Q: The target is the plasmid maintenance system antidote protein from Alphaproteobacteria.

Target sequence: MIWNSSIDDERRNVTGHPGEALADELAARNVSVASLSQATRLTISQLIDIIHGYRPINTDTALRLAGFFGSSARFWLDRQAAYDRTVRRDV

Starting antibody Fv, with heavy (HC) and light (LC) chains each numbered sequentially: VH: EVQLVESGGGLVQPGGSLRLSCAASGFTFSNKEIHWVRQAPGKGLEWVASIYAKRGTTSYADSVKGRFTISADTSKNTAYLQMNSLRAEDTAVYYCARAYPWFLFDPSTGDGVSFTYWGQGTLVTVSS VL: DIQMTQSPSSLSASVGDRVTITCRASQSSSLGVAWYQQKPGKAPKLLIYSDDRLQSGVPSRFSGSRSGTDFTLTISSLQPEDFATYYCQQGDSDSVTFGQGTKVEIK

Computed backbone of the complex, before any changes:
């Protein structure tokens, strides 16, 4: 029996990553990645990789996003932690 | 998990009509672009149309303008491709695919449209 | 619209070979290029986005680059699972263009 965990990881990683929530918040506010980068001093490269699910949201990133969106850093960190649990549980 | 499921393909005569559906789940439908991309048997990929339901924004390839209409029902998380005046050259497997909205990635970011998620495809055959 | 001319249309290679596939855009653009792998009967799979960024879960033997209007996909050491057709793609939501494809066959 061969279990192809890489296929499962790809599907779950993309759907659960907090970058999905970031893209949704930007879309709701009609804000570009370039505008967010300028406002938060996060690089365009970092933000693109977060949105595509490649880069996690760490504490510094969460604080900067919270400052921009007027939300708590916990909103972002909780989503990242939930994603991390989902990936570990499936592996 | 993100899923896209196409349906509605089949055999149709030239000049006929067919409506394809792309049922989506696992994401906020209105905040994403849905694209149709087709592939004729033994041929390459050809982009057909896009919709961003939140703004009602649609675009079409020149080869289908005036004949095809893309639409969405956000309450059903479903995009549609209405294909009228079908021709033999419209014979293809039709895929739906998801992209993040273009305005997020203006030219200064260097990130164009890319399709991480695709459906399985549905075959449309236009033949006498 | 920007046309993407992909070369070669096909190639034969052995496991372990370095493979290079090129796309040329008909005009200059700042838009990132994506690369896809497609196996028979399957939907395309995204490998590279934004010219040179590796999609999550894609092996590191895949890489992309840009030089002016020329874009390159490289497979550093071809594996048995890499025999497939590859497509480049550029565009925004108003206009998306694919290269015509490169079939990589086992020698």
């Amino acid at each position: 029996m061969i279990w192809n965990s890489s296929i499962d990881d790809e599907r779950r990683n993309v759907t659960g990553h907090p970058g999905e929530a970031l893209a949704d918040e930007l879309a709701a506010r009609n804000v570009s990645v370039a505008s967010l980068s300028q406002a938060t001093r996060l690089t365009i490269s970092q933000l693109i990789d977060i949105i595509h699910g490649y880069r996690p949201i760490n504490t510094d990133t969460a604080l900067r996003l919270a400052g921009f969106f007027g939300s708590s850093a916990r909103f972002w960190l909780d989503r990242q932690a939930a994603y991390d649990r989902t990936v570990r549980r499936d592996v | 998990e993100v899923q896209l499921v196409e349906s509605g393909g089949g055999l149709v005569q030239p000049g006929g009509s067919l409506r394809l559906s792309c049922a989506a789940s696992g994401f906020t439908f209105s905040n994403k672009e849905i694209h149709w991309v087709r592939q004729a048997p033994g041929k390459g990929l050809e982009w057909v149309a896009s919709i961003y339901a939140k703004r009602g924004t649609t675009s079409y390839a020149d080869s289908v303008k005036g004949r095809f209409t893309i639409s969405a029902d956000t309450s059903k998380n479903t995009a549609y491709l209405q294909m009228n005046s079908l021709r033999a050259e419209d014979t293809a497997v039709y895929y739906c695919a998801r992209a993040y909205p273009w305005f997020l990635f203006d030219p200064s970011t260097g990130d164009g449209v890319s399709f991480t998620y695709w459906g399985q495809g549905t075959l449309v055959t236009v033949s006498s | 619209d920007i046309q993407m001319t992909q070369s070669p249309s096909s190639l034969s290679a052995s496991v372990g070979d370095r493979v290079t596939i090129t796309c040329r855009a008909s005009q200059s653009s700042s838009l990132g290029v994506a690369w896809y792998q497609q196996k028979p009967g399957k939907a395309p799979k995204l490998l590279i986005y934004s010219d040179d960024r590796l999609q999550s879960g894609v092996p590191s033997r895949f890489s992309g680059s840009r030089s002016g209007t020329d874009f390159t996909l490289t497979i550093s050491s071809l594996q048995p699972e890499d025999f497939a057709t590859y497509y480049c793609q550029q565009g925004d939501s108003d206009s998306v263009t694919f290269g015509q494809g490169t079939k990589v066959e086992i020698k």

A: None of these binders has been made or tested, so every structure and binding effect is a prediction.

Q: Is HC Asn31→Leu a neutral change as far as predicted binding goes?

A: No, it is predicted to be highly beneficial, and this variant becomes the incumbent. In CDR-H1, the asparagine hydrogen-bonds to target Asp24 and rests against Ala27. Leucine gives up that bond but packs against target Arg11, Asp24, Ala27 and Ala28. Neighboring alanines offer a small nonpolar patch, and covering it is probably worth more than the hydrogen bond.

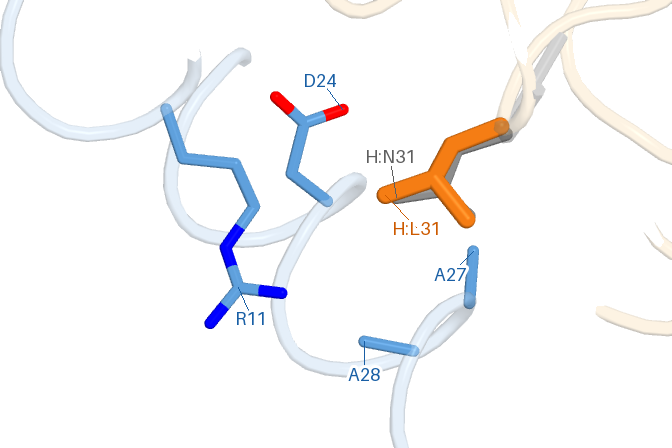
HC Asn31→Leu beside target Arg11, Asp24, Ala27 and Ala28, with the old side chain gray, the new one orange and target residues blue. These views use one predicted model apiece and draw its polar contacts as dashes; the description keeps to bonds found in a majority of the models.

Q: Rate HC Tyr100→Leu + HC Leu104→Tyr + HC Asp106→Asn: helps, hurts, or neutral?

A: It hurts badly in the prediction. All three sit in CDR-H3. HC Tyr100 packs against target Ala23 and Ile51 and hydrogen-bonds to Glu20 and the Ile51 backbone, whereas leucine only grazes Ala23 and Ile51. Tyrosine at HC 104 keeps the backbone bond to target Val33 but shifts its packing away from Ala23. HC 106 stays peripheral. Losing the ring at HC 100 is a plausible cause, though it is not isolated.

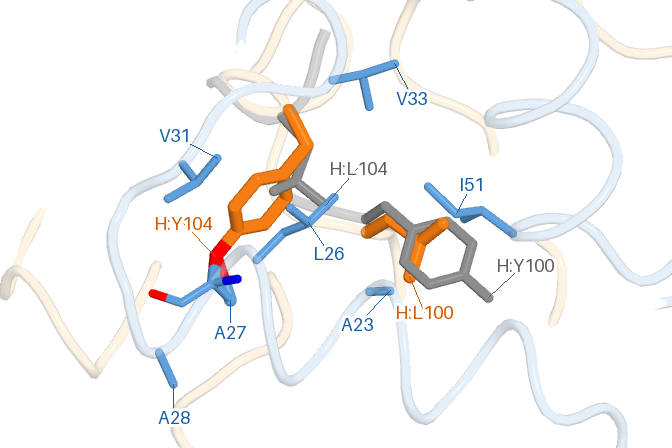
HC Leu104→Tyr and HC Tyr100→Leu near target Ala23, Leu26, Ala27, Val33 and Ile51.

Q: Does HC Leu31→Phe + HC Lys54→Tyr + HC Asp111→Met + LC Arg53→Ser make this a better binder?

A: No, a worse one by prediction. Phenylalanine at HC 31 trades target Arg11 for Ser6, and tyrosine at HC 54, in CDR-H2, loosens the contact with Ala28. Methionine at HC 111, in CDR-H3, adds packing on target Ile48 and His52. However, serine at LC 53, in CDR-L2, loses arginine's salt bridge to target Asp49 and hydrogen bond to Ser45, which may outweigh that gain.

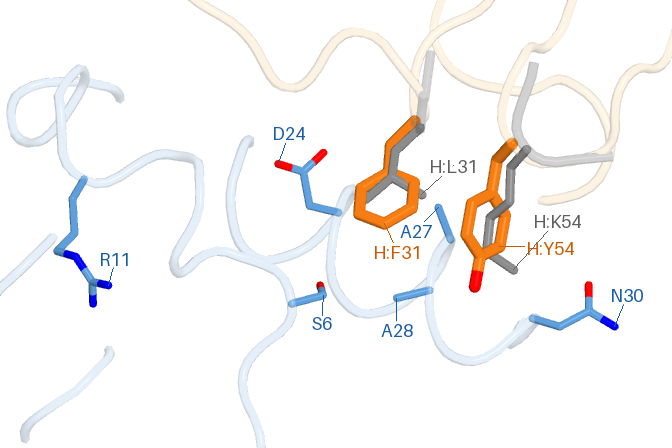
HC Leu31→Phe and HC Lys54→Tyr with target Ser6, Arg11, Asp24, Ala27, Ala28 and Asn30.

Q: Is the HC Lys32→Arg variant worth synthesizing if my goal is tighter binding?

A: Probably not; predicted binding looks about the same, so the incumbent stays. This CDR-H1 lysine already forms salt bridges with target Glu20 and Asp24. Arginine keeps them and adds a hydrogen bond to the Glu20 backbone. Either positive side chain seems to satisfy this acidic pair.

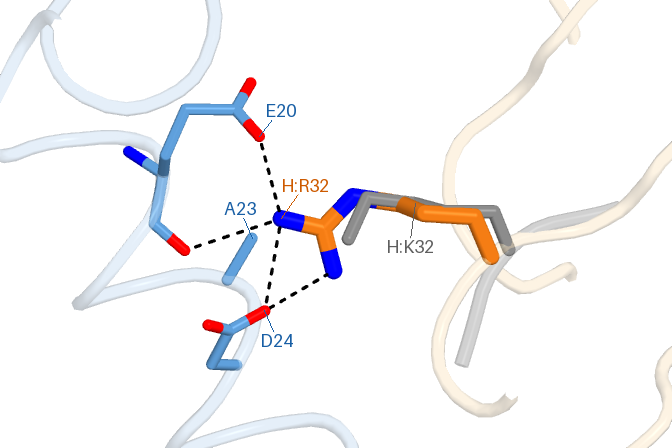
HC Lys32→Arg beside target Glu20, Ala23 and Asp24.

Q: Any binding benefit from HC Leu31→Tyr + HC Lys32→Arg + HC Tyr100→Pro + HC Asp111→Ile?

A: None. The set is a predicted liability. Tyrosine at HC 31 loses target Arg11, arginine at HC 32 behaves as before, and isoleucine at HC 111 gains packing on target Ile48. Proline at HC 100 makes no lasting contact, giving up tyrosine's hold on target Glu20, Ala23 and Ile51. That vacancy is the likeliest cost.

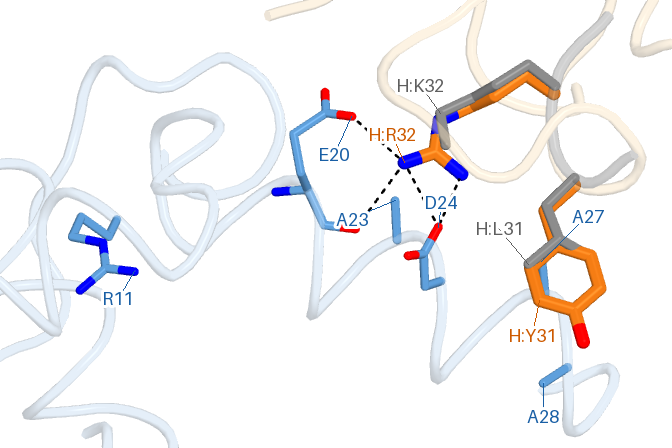
HC Leu31→Tyr and HC Lys32→Arg with target Arg11, Glu20, Asp24, Ala27 and Ala28.

Q: Determine whether binding rises after HC Lys32→Arg + HC Tyr100→Phe + HC Phe103→Leu + HC Thr109→Gln.

A: Yes, predicted binding rises, and all four changes enter the incumbent. Phenylalanine at HC 100 loses tyrosine's hydrogen bonds but still packs on target Ala23 and Ile51, suggesting that the ring matters more than the hydroxyl. Elsewhere in CDR-H3, leucine at HC 103 gives up packing on target Ala27 and Asn30, and glutamine at HC 109 keeps the Ile44 contact. HC Lys54 gains a hydrogen bond to target Asn30. The arginine change is neutral alone, and the contacts do not single out a source of the gain.

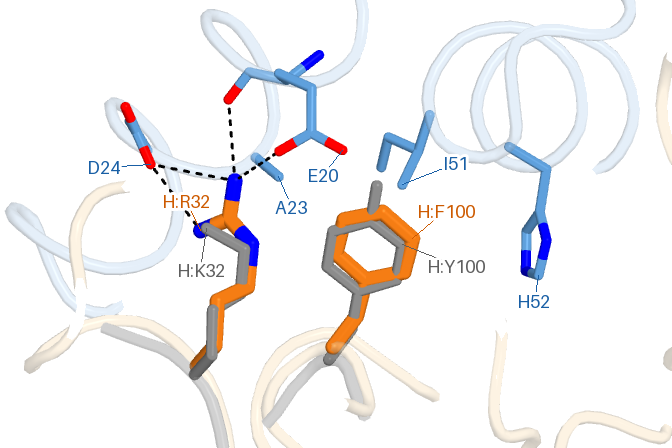
HC Tyr100→Phe and HC Lys32→Arg with target Glu20, Ala23, Asp24, Ile51 and His52.

Q: Is HC Phe27→Leu + HC Leu104→Arg + HC Asp111→Ser neutral for binding?

A: No, it is predicted to be severely detrimental, with no reliable bound arrangement. In the incumbent, HC Phe27 of CDR-H1 only brushes target Glu20, and HC Asp111 only brushes Ile48. HC Leu104, however, lies against target Ala23, Leu26 and Ala27. Putting a charge on that nonpolar surface is a reasonable suspect.

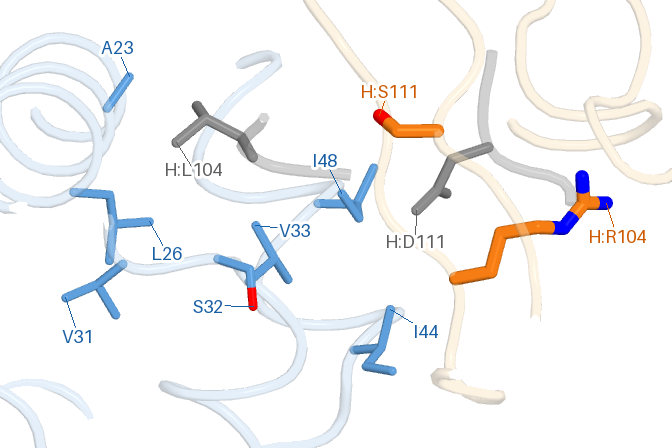
HC Leu104→Arg and HC Asp111→Ser, overlaid on the incumbent's pose near target Ala23, Leu26, Val33, Ile44 and Ile48.

Q: How would you rate HC Asp111→Tyr: helps, hurts, or neutral?

A: It hurts greatly, as modelled, and the antibody can no longer be placed with confidence. The aspartate makes only glancing contact with target Ile48, so lost contacts do not explain this. In these surroundings, tyrosine may disturb the shape of CDR-H3.

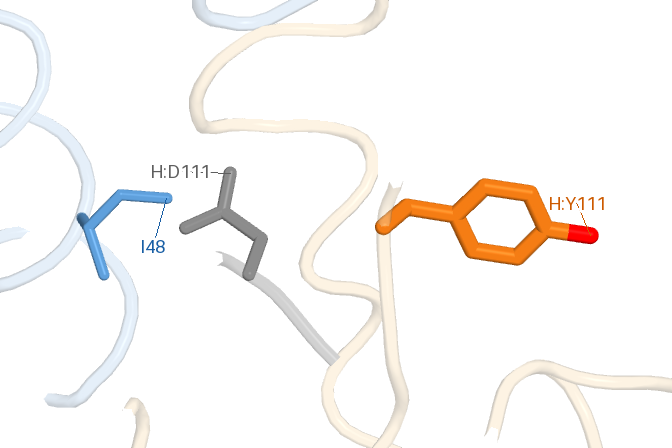
HC Asp111→Tyr, overlaid on the incumbent's pose beside target Ile48.

Q: Does HC Arg55→Gly make the antibody a better binder?

A: No, it is predicted to be a far worse one, without a dependable docking position. This CDR-H2 arginine hydrogen-bonds to Asn30 in a target loop. Glycine has no side chain to make that bond and may also loosen CDR-H2.

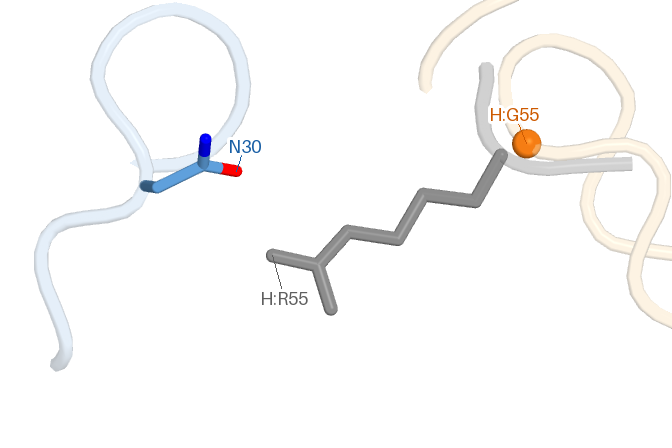
HC Arg55→Gly, overlaid on the incumbent's pose beside target Asn30.

Q: For tighter binding, is the HC Arg55→Tyr variant worth synthesizing?

A: No, it is expected to bind much worse. Tyrosine scarcely reaches target Asn30, and neighboring HC Lys54 loses its contacts with target Ala28 and Asn30. Since both glycine and a large ring fare poorly, the position probably needs arginine's long, flexible hydrogen-bond donor.

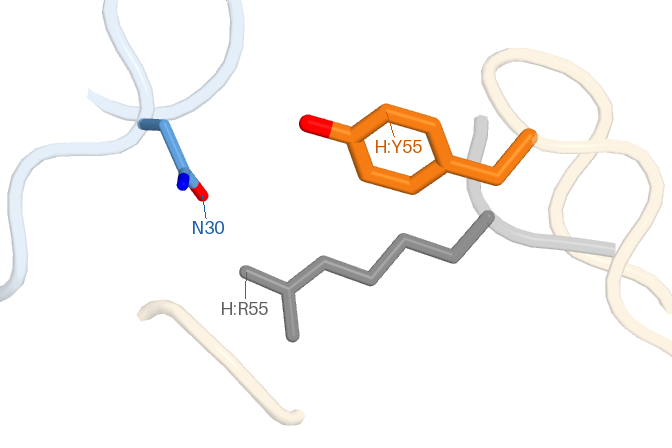
HC Arg55→Tyr beside target Asn30.

Q: Is there any binding benefit from HC Leu31→Phe + HC Arg32→Thr + HC Tyr52→Gly?

A: None. It is a major predicted liability, and no convincing complex emerges. Threonine cannot replace the salt bridges from HC Arg32 to target Glu20 and Asp24. Phenylalanine adds bulk where HC Leu31 covers target Ala27 and Ala28. HC Tyr52 hardly contacts target Ala27 but may support CDR-H2. Any of these could contribute.

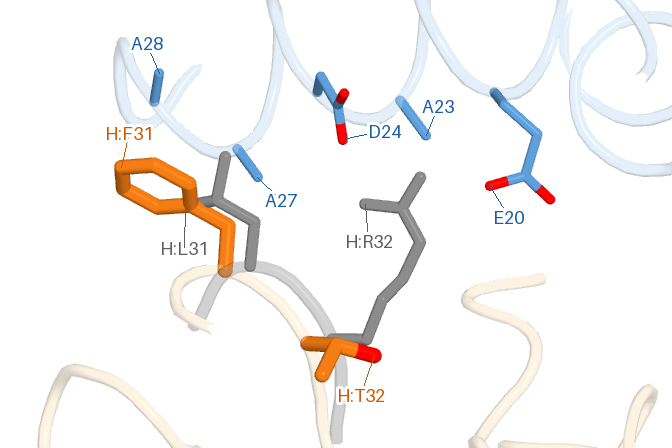
HC Leu31→Phe and HC Arg32→Thr, overlaid on the incumbent's pose near target Glu20, Asp24, Ala27 and Ala28.

Q: Determine whether HC Asp106→Thr raises binding.

A: No, predicted binding falls. The aspartate has no persistent target contact, and threonine only skims target Ser32. Farther away, HC Ser30 gains a backbone hydrogen bond to target Glu10, while LC Tyr49 loses its packing on Ile48. The local contacts offer little explanation, so the effect may be indirect.

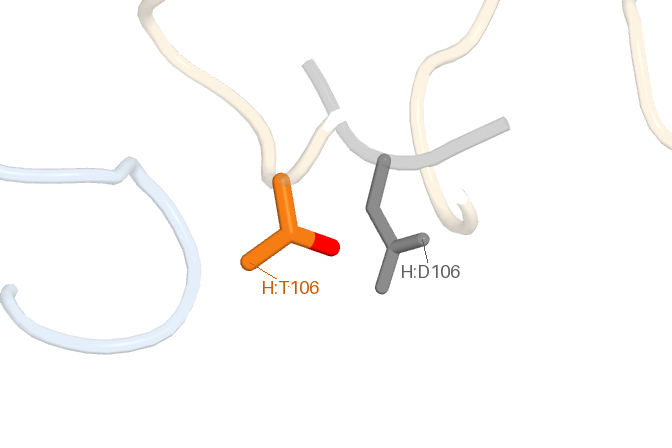
HC Asp106→Thr, with no target residue close enough to be drawn.

Q: As far as binding goes, is HC Lys54→Tyr + HC Leu103→Ile + LC Ser56→Thr neutral?

A: No, the prediction is strongly detrimental. Tyrosine at HC 54 keeps target Ala28 but loses the hydrogen bond to Asn30, against which isoleucine at HC 103 now packs. In CDR-L2, threonine at LC 56 swaps a hydrogen bond to the target Gly53 backbone for packing on target Tyr54. LC Leu54 loses its own contact with that tyrosine, and LC Gln55 loses a bond to the target His52 backbone. The new packing apparently fails to repay these losses.

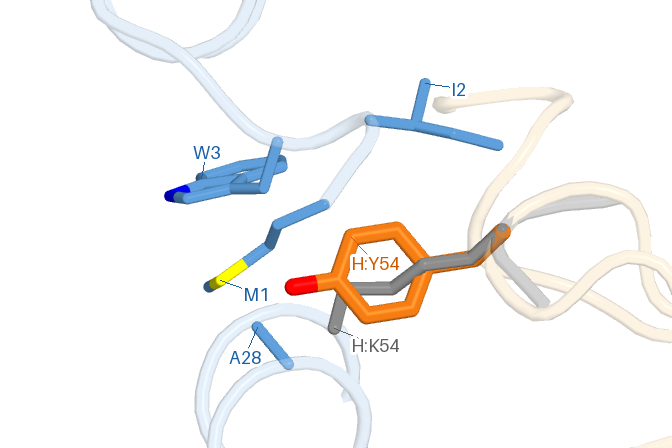
HC Lys54→Tyr with target Met1, Ile2, Trp3 and Ala28.

Q: Rate HC Arg55→Gly + HC Phe100→Tyr + HC Leu103→Gly + HC Gln109→Ser: helps, hurts, or neutral?

A: It hurts heavily in the prediction, leaving the binding position uncertain. Glycine at HC 55 again removes the bond to target Asn30, and that change is very damaging even alone. Little can therefore be inferred about restoring the hydroxyl near target Ile51, trimming HC 103 near Asn30, or shortening HC 109 beside Ile44.

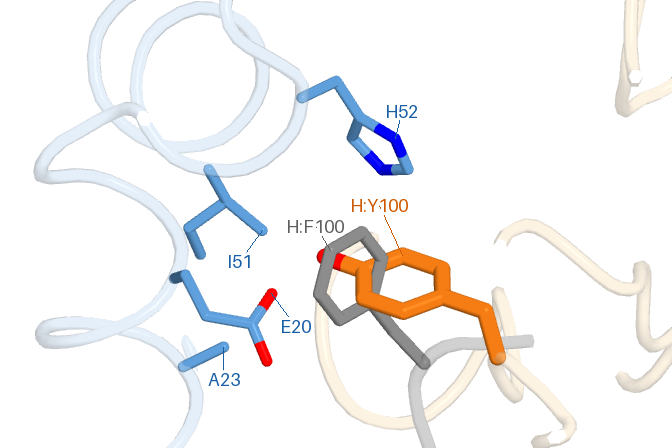
HC Phe100→Tyr with target Glu20, Ala23, Ile51 and His52.

Q: Does HC Asp111→Phe + HC Tyr117→His + LC Tyr49→Leu make a better binder?

A: No, a much worse one is predicted, with no trustworthy bound structure. LC Tyr49, a framework residue, packs on target Ile48 and His52 and hydrogen-bonds to Asp49, a bond leucine cannot make. HC Tyr117, at the end of CDR-H3, only grazes target Glu20. Phenylalanine at HC 111 may also share the difficulty tyrosine has there alone, so the blame cannot be assigned.

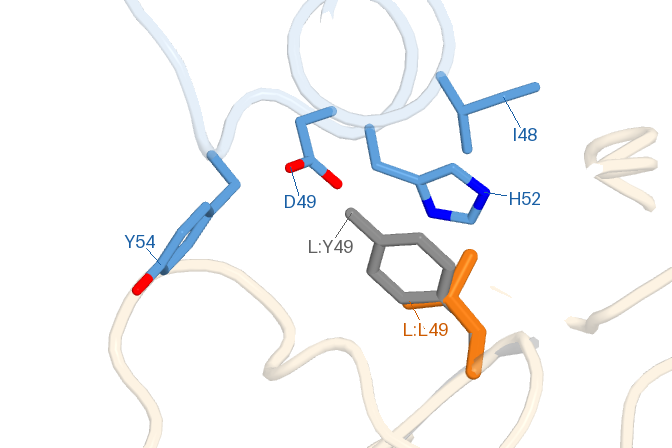
LC Tyr49→Leu, overlaid on the incumbent's pose near target Ile48, Asp49, His52 and Tyr54.

Q: Is HC Trp102→Arg + HC Ser108→Tyr + HC Asp111→Tyr worth synthesizing for tighter binding?

A: Yes, likely worth it: predicted binding improves, and this becomes the incumbent. Within CDR-H3, HC 108 goes from no stable contact to packing on target Ile44 and Ile48, while HC Gln109 lets go of Ile44. Tyrosine at HC 111 packs on target Ile48 and His52 and hydrogen-bonds to His52. Rings suit this largely nonpolar helix face. HC 102 has no steady target contact before or after. Because HC Asp111→Tyr is so harmful alone, one or both companion changes presumably help the loop accommodate it.

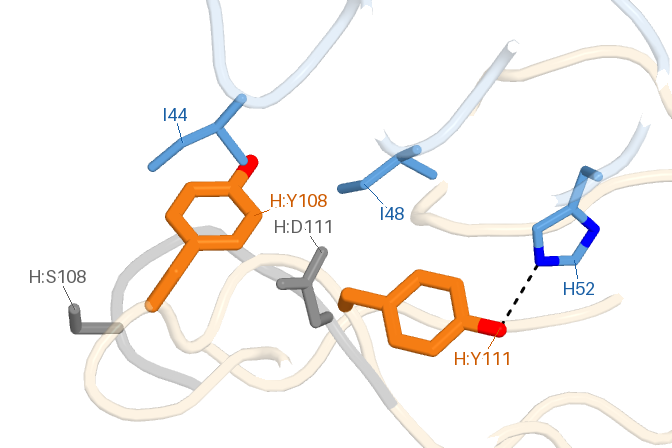
HC Asp111→Tyr and HC Ser108→Tyr with target Ile44, Ile48 and His52.

Q: Which design is best overall?

A: That last variant, which has a confidently modelled interface and is predicted to bind far better than the start. It carries HC Asn31→Leu + Lys32→Arg + Tyr100→Phe + Trp102→Arg + Phe103→Leu + Ser108→Tyr + Thr109→Gln + Asp111→Tyr, with the LC unchanged.

Final sequence: VH: EVQLVESGGGLVQPGGSLRLSCAASGFTFSLREIHWVRQAPGKGLEWVASIYAKRGTTSYADSVKGRFTISADTSKNTAYLQMNSLRAEDTAVYYCARAFPRLLFDPYQGYGVSFTYWGQGTLVTVSS VL: DIQMTQSPSSLSASVGDRVTITCRASQSSSLGVAWYQQKPGKAPKLLIYSDDRLQSGVPSRFSGSRSGTDFTLTISSLQPEDFATYYCQQGDSDSVTFGQGTKVEIK

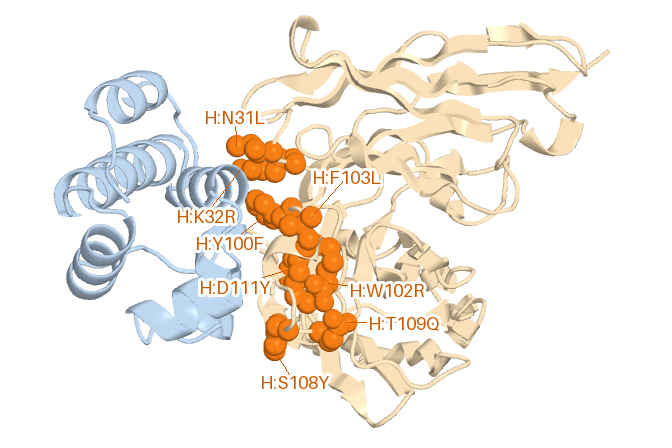
The whole final complex, with the target pale blue, the binder pale orange and side chains that differ from the start as orange spheres.

Q: What does this target want from a binder?

A: The predictions favor nonpolar cover on its helices, with polar partners alongside. Leucine at HC 31, over target Ala27 and Ala28, is the clearest single gain. Target Glu20 and Asp24 pair with lysine or arginine at HC 32, supported by HC Arg98 and HC Thr28. Target Asn30 favors arginine at HC 55.

In CDR-H3, the favored designs have an aromatic ring at HC 100 against target Ala23 and Ile51, leucine at HC 104 against Leu26, and HC Phe105 against Val33 and Ile48. Tyrosines at HC 108 and 111 cover target Ile44, Ile48 and His52, but are favored only as a set with HC Arg102. LC Tyr49 and LC Arg53 supply partners for target Asp49, and LC Ser56 for the Gly53 backbone.

The predictions argue against glycine or tyrosine at HC 55, threonine at HC 106, and tyrosine at HC 111 by itself. With less certainty, since these appear only in combinations, they disfavor rings at HC 31 or 54, losing the ring at HC 100, removing the charge at HC 32, adding one at HC 104, and replacing those LC contacts.